The binder covers a patch of the RimI-like acetylase from Primorskyibacter sedentarius where helices, strands and loops meet. The helices offer arginines and nonpolar side chains, while the neighboring strands bring acidic groups and backbone available for hydrogen bonding. The binder is a nanobody that engages this surface with its third variable loop, CDR3, and part of its framework.

Target sequence: MIRAAVPDDAEEIARVHVTAWSETYRGLLADDVIDSYTVARRRERWERILTQEAPGAATFVAEADGQIIGFASTLPQRNPDMRPVAEGEIAALYLLSSYHRQGFGTALWHACLTELRRMGWGRATFEVHRGNAAAIAFYDAQGAEFHMPADADHLIYTVAL

Starting nanobody: QVQLQESGGGLVQPGGSLRLSCAASGRIDGDYGMSWFRQAPGKEREFVAVAYWSDGSTFYADSVQGRFTVSRDDAKNTVYLQMNSLKPEDTAVYYCAIRVLDDVFSGITYWGQGTQVTVSA

All structures and binding changes here are computed, not measured in the laboratory. Residues are numbered sequentially along each chain, without an antibody numbering scheme. Every replacement is made in the binder, and each round builds on the parent, the best design so far.

## Round 1: D102S/F105L/Y110R

In CDR3, D102 forms a salt bridge with target R45, F105 packs against target I49, S73, L75 and A91, and Y110 rests on target P80. Predicted affinity following D102S/F105L/Y110R turns out much lower, and the parent stays. No reliable complex emerges. Losing a charge pair and two aromatic contacts may be too much, but the effects cannot be separated.

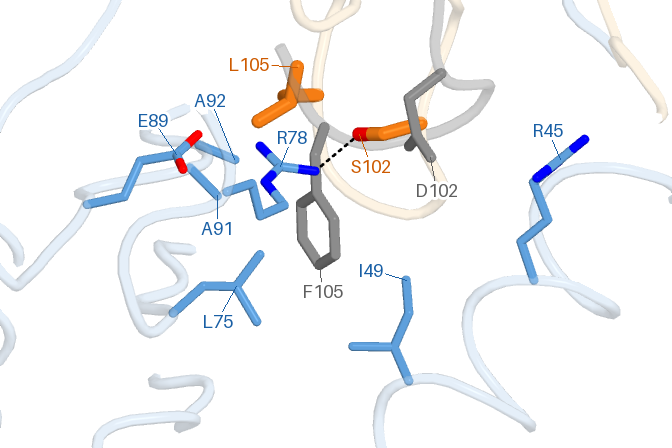
F105L and D102S near target R45, I49, L75 and A91, with old side chains gray, new ones orange and target residues blue. Each close-up shows one of several predicted models, with close polar atoms joined by dashes; the text counts only contacts that most of the models share.

## Round 2: L101F

L101 lies in CDR3 but makes no lasting contact with the target. Predicted binding by the L101F variant surpasses that of the parent, and it becomes the new parent. The ring only grazes target D151, which hardly explains the gain; it may also help support the loop.

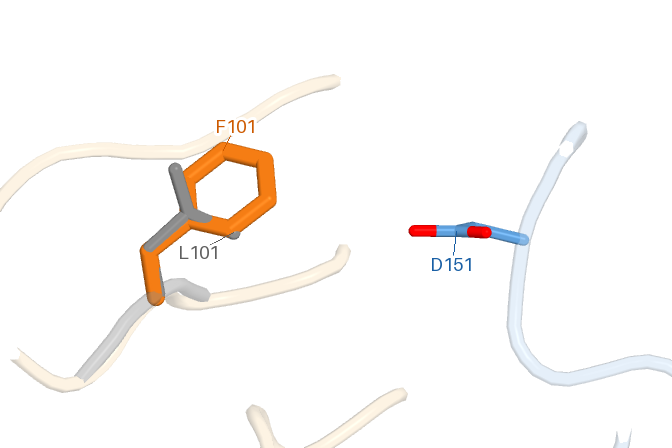
L101F beside target D151.

## Round 3: V100F

The adjacent V100 also lacks a steady partner on the target. Modeling suggests that, upon V100F, the binder loses affinity, so the replacement is dropped. The phenylalanine finds no partner either, and the contacts leave the loss unexplained.

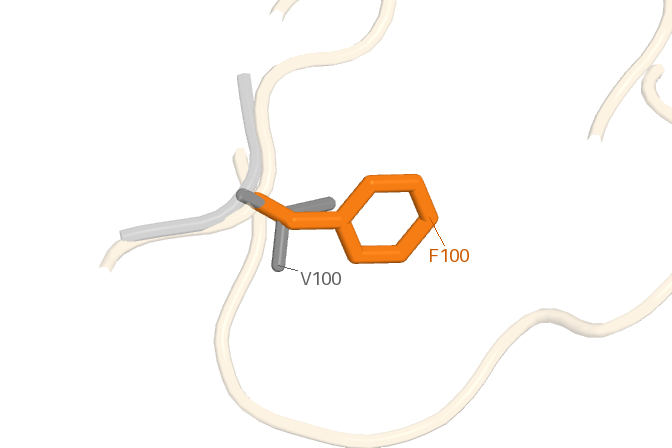
V100F, with no target residue close enough to draw.

## Round 4: Y52E/F105R/S106Y

Y52 in CDR2 has no stable contact, while F105 occupies its largely nonpolar patch. S106 hydrogen-bonds to target R78, pairs backbone to backbone with target A91 and packs against target E127. Once Y52E/F105R/S106Y is made, the binder is expected to grip far more loosely, and the parent is kept. The variant cannot be placed with confidence. A charge in the nonpolar patch and a bulky ring in place of serine are both plausible causes.

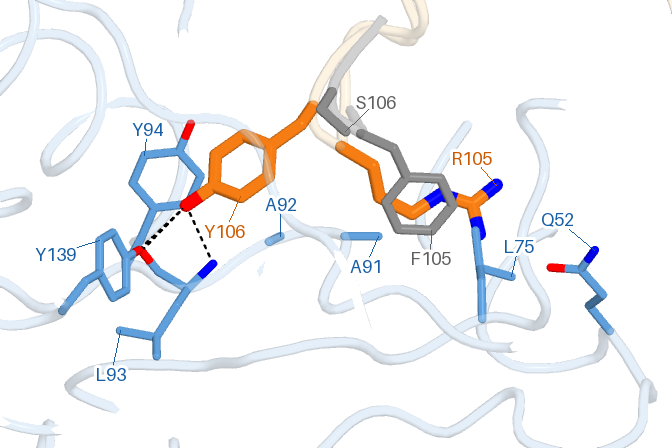
F105R and S106Y near target L75, A91, A92 and Y94.

## Round 5: R99S

R99 in CDR3 forms salt bridges with target E127 and D151 and also packs against the latter. The R99S variant is predicted to lose much of its affinity and is set aside. No dependable binding mode remains. Serine is short and neutral, so it probably cannot stand in for an arginine spanning two carboxylates.

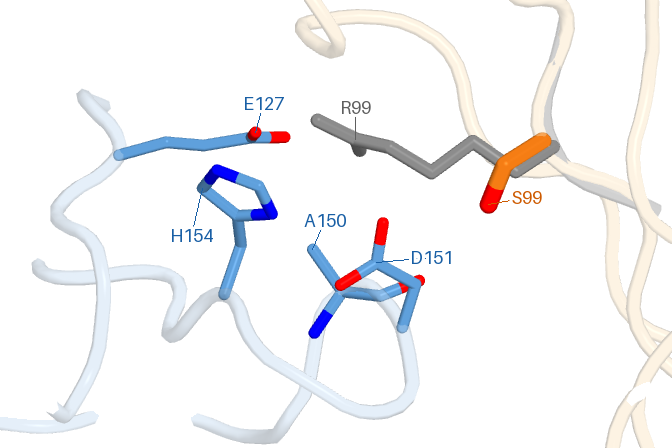
R99S laid onto the parent's pose, near target E127, D151 and H154.

## Round 6: D103Y

D103 in CDR3 packs against target R41, forms a salt bridge with it and hydrogen-bonds through its backbone to target R42. Computed affinity following D103Y turns out far lower, leaving the parent in place. The complex becomes uncertain. Tyrosine removes the negative charge and adds bulk, probably a poor trade beside these arginines.

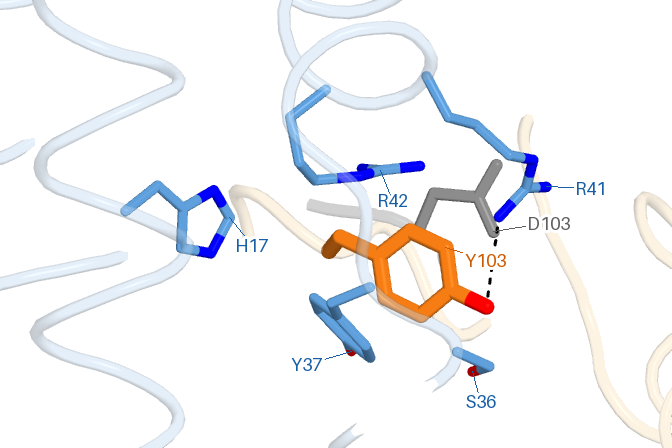
D103Y near target Y37, R41 and R42.

## Round 7: G33S

G33 sits in CDR1 without a persistent target contact. Modeled binding by the G33S variant exceeds that of the parent, and the replacement is carried forward. Serine gains no such contact, so any benefit is presumably indirect, perhaps from a backbone less flexible than glycine's.

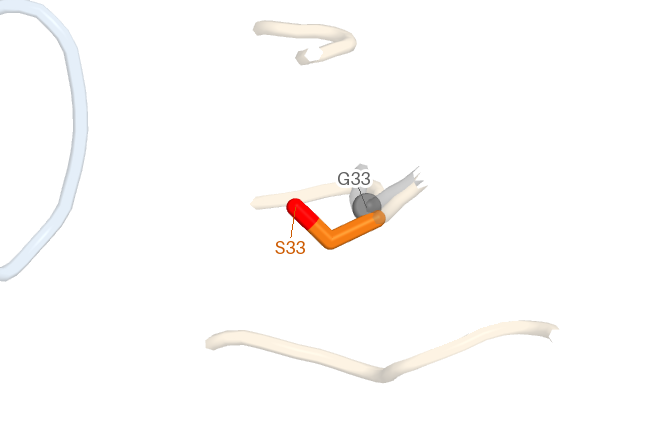
G33S, with no target residue near enough to show.

## Round 8: R99W/V104L/T109I

R99 bridges the two target acids, and V104 nestles among target H17, R45, W46 and I49. T109 hydrogen-bonds to target N79 through its own backbone and to the backbone of target A150, against which it also packs. Modeling suggests that, upon R99W/V104L/T109I, affinity falls sharply, and the parent stands. No convincing pose is found. Given round 5, losing the arginine could suffice, so the other replacements cannot be judged.

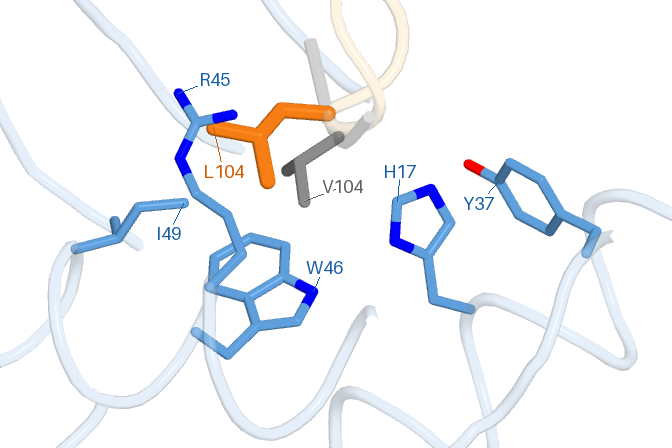
V104L laid onto the parent's pose, among target H17, R45, W46 and I49.

## Round 9: S54K/V100F/F105V

Neither S54 in CDR2 nor V100 holds a target contact, whereas F105 touches target I49, S73, L75 and A91. With S54K/V100F/F105V, the binder is predicted to grip more tightly, and this variant becomes the parent.

K54 and F100 make no steady contacts, and V105 touches only target A91. Binder D103 trades a backbone hydrogen bond to target Y37 for packing against it, and binder Q1 leaves target P80. A smaller residue at 105 might let the loop settle differently, but no single replacement can take the credit. V100F was unfavorable alone, so its cost is either outweighed or dependent on context.

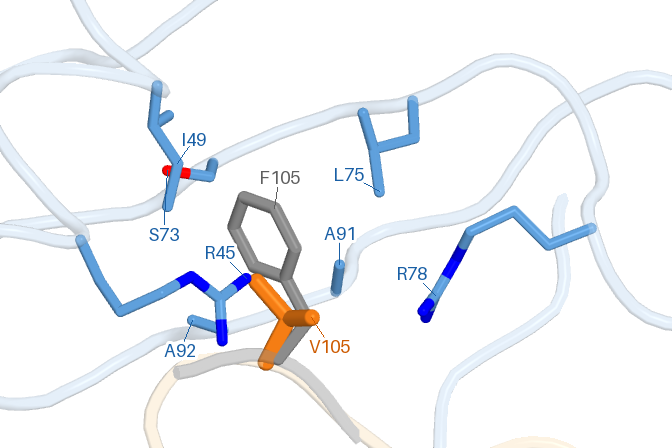
F105V near target I49, S73, L75 and A91.

## Round 10: S106K

In this parent, S106 hydrogen-bonds to target E89 as well as R78, while keeping its contacts with target A91 and E127. The S106K variant is expected to lose a great deal of affinity and is discarded. Its placement on the target is unreliable. Despite the nearby acids, lysine is probably too long for a site organized around a small hydroxyl side chain, a reading that also fits the tyrosine in round 4.

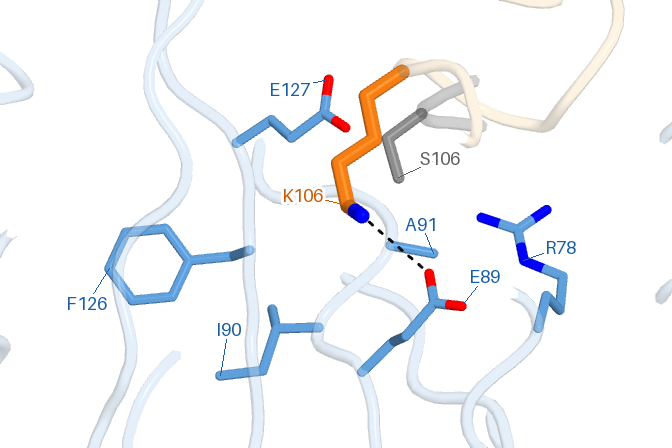
S106K near target R78, E89, A91 and E127.

## Round 11: F101W

F101 makes only glancing contact with target D151. Predicted affinity following F101W turns out much lower, so phenylalanine stays. No credible complex is obtained. Since phenylalanine improved on leucine, the position may welcome a ring yet lack room for the larger indole.

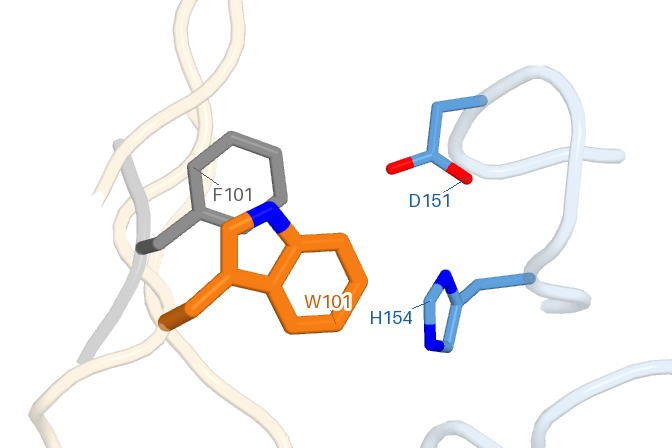
F101W near target D151 and H154.

## Round 12: Y52R/I108L/T109S

Y52 now brushes target A152 and D153, I108 in CDR3 packs against target R78 and N79, and T109 hydrogen-bonds to target N79 and A150. Computed binding by the Y52R/I108L/T109S variant trails far behind that of the parent, which is retained.

R52 gains a salt bridge with target D153, L108 keeps the same partners, and binder R99 adds packing against target H154. S109 keeps the bond to A150 but loses the one to N79. Isoleucine and threonine both branch close to the backbone, so replacing them may loosen the loop, though neither change is isolated. A new salt bridge does not guarantee a better design.

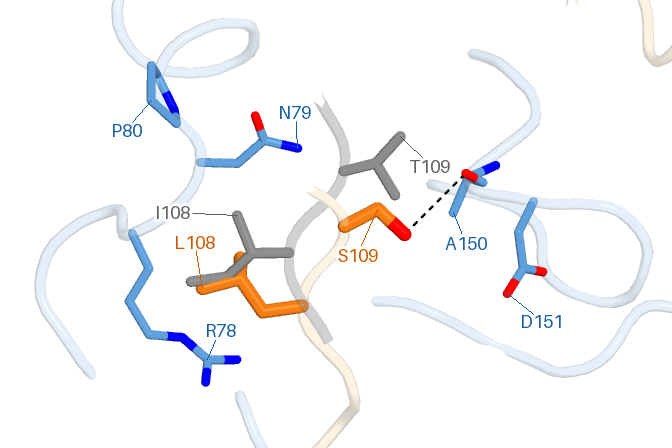
T109S and I108L near target R78, N79 and A150.

## Round 13: V104Q/I108K/Y110V

V104 packs among target H17, R42, R45, W46 and I49, I108 against target R78 and N79, and Y110 against target P80. Modeling suggests that, upon V104Q/I108K/Y110V, the binder loses affinity heavily, and the parent is unchanged. No well-defined pose survives. A polar amide in the valine's pocket, a positive charge beside target R78 and the missing ring could each contribute.

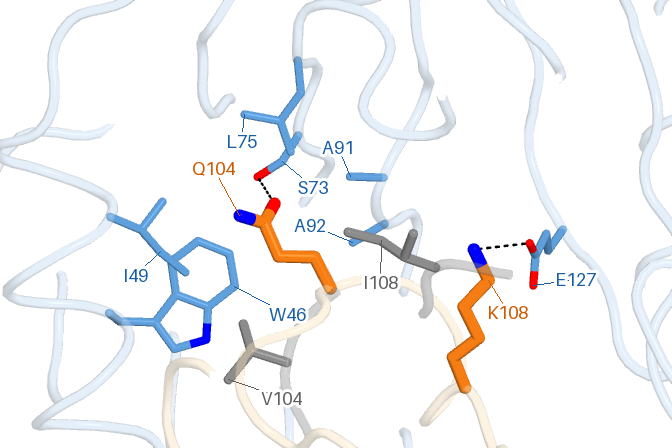
V104Q and I108K, with target W46, I49, A91 and E127 among the residues drawn.

## Round 14: Y110I

Y110, at the end of CDR3, lies against target P80. Once Y110I is made, the modeled grip is looser than the parent's, so tyrosine is kept. Isoleucine still touches the proline, but binder W111 no longer packs against target D81. A flat aromatic ring probably suits proline better and may help position the neighboring tryptophan.

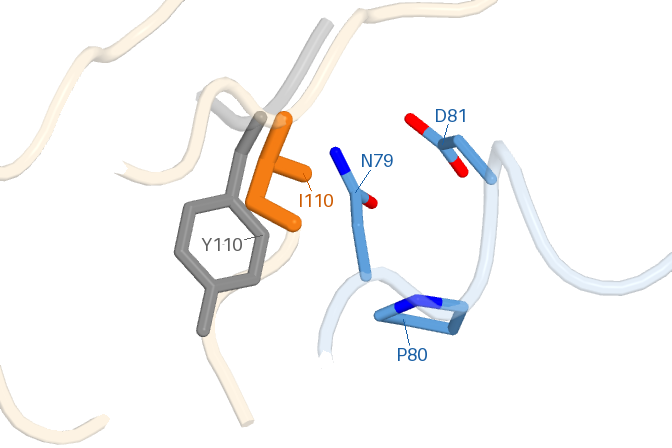
Y110I near target N79, P80 and D81.

## Round 15: D31V

D31 in CDR1 has no consistent contact with the target. The D31V variant is predicted to suffer a large loss of affinity and is not adopted. Valine makes no contact either, but the interface shifts. Binder Y32 hydrogen-bonds to target D153, Y52 packs against that residue, and R99 hydrogen-bonds to target H154. Meanwhile, binder S106 and W111 lose their packing against target E127 and D81, respectively. The aspartate may therefore influence the fit indirectly.

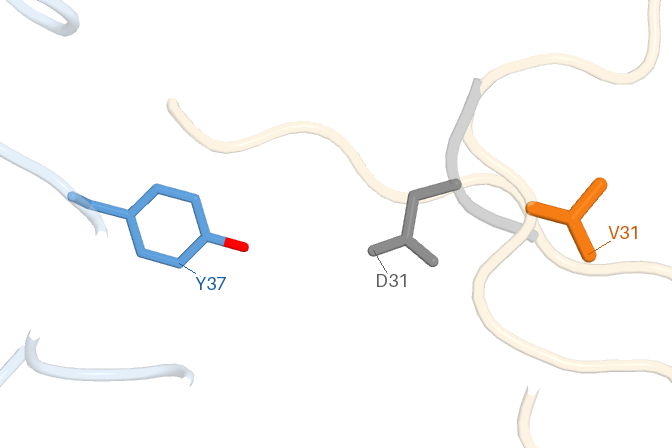
D31V with target Y37.

## Round 16: Y52L/R99S/Y110E

Y52 lightly touches target A152 and D153, R99 pairs with target E127 and D151, and Y110 covers target P80. Expected affinity following Y52L/R99S/Y110E turns out far lower, and the parent remains. The variant has no trustworthy pose. R99S was already very costly alone, and glutamate near target D81 may add repulsion.

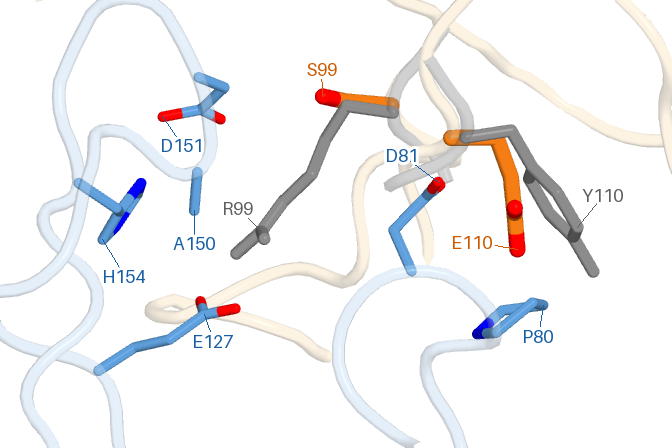
R99S and Y110E laid onto the parent's pose, near target P80, D81, E127 and D151.

## The resulting design

The best design overall comes from round 9 and carries G33S/S54K/V100F/L101F/F105V. Its interface is modeled with confidence, and its predicted binding is far better than that of the starting nanobody.

Final sequence: QVQLQESGGGLVQPGGSLRLSCAASGRIDGDYSMSWFRQAPGKEREFVAVAYWKDGSTFYADSVQGRFTVSRDDAKNTVYLQMNSLKPEDTAVYYCAIRFFDDVVSGITYWGQGTQVTVSA

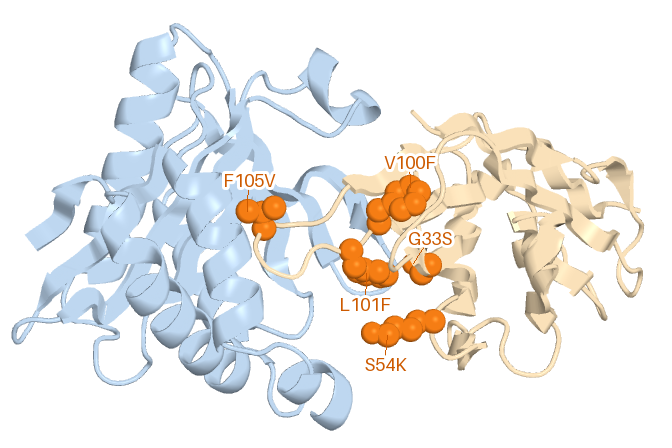
The final complex, with the target pale blue, the binder pale orange and side chains that differ from the start as orange spheres.

## What this target wants

The predictions favor a CDR3 that matches the target's charges and fits closely. Single replacements support arginine at 99 for target E127 and D151, aspartate at 103 for target R41, a small serine at 106 among target R78, E89 and A91, and tyrosine at 110 against target P80.

Binder D102 opposite target R45, V104 in the helical pocket, and I108 and T109 along target R78, N79 and A150 also look worth keeping, although they were changed only in combinations. Framework residues F37, R45, F47 and W111, never varied, cover target M148, P149, D151 and A152.

The favored changes lie mostly outside these anchors: phenylalanine at 101, serine at 33, and valine at 105 together with K54 and F100. The predictions argue against removing the charge pairs, putting a long side chain at 106 or tryptophan at 101, and assuming that a residue without target contacts, such as D31, is free to change.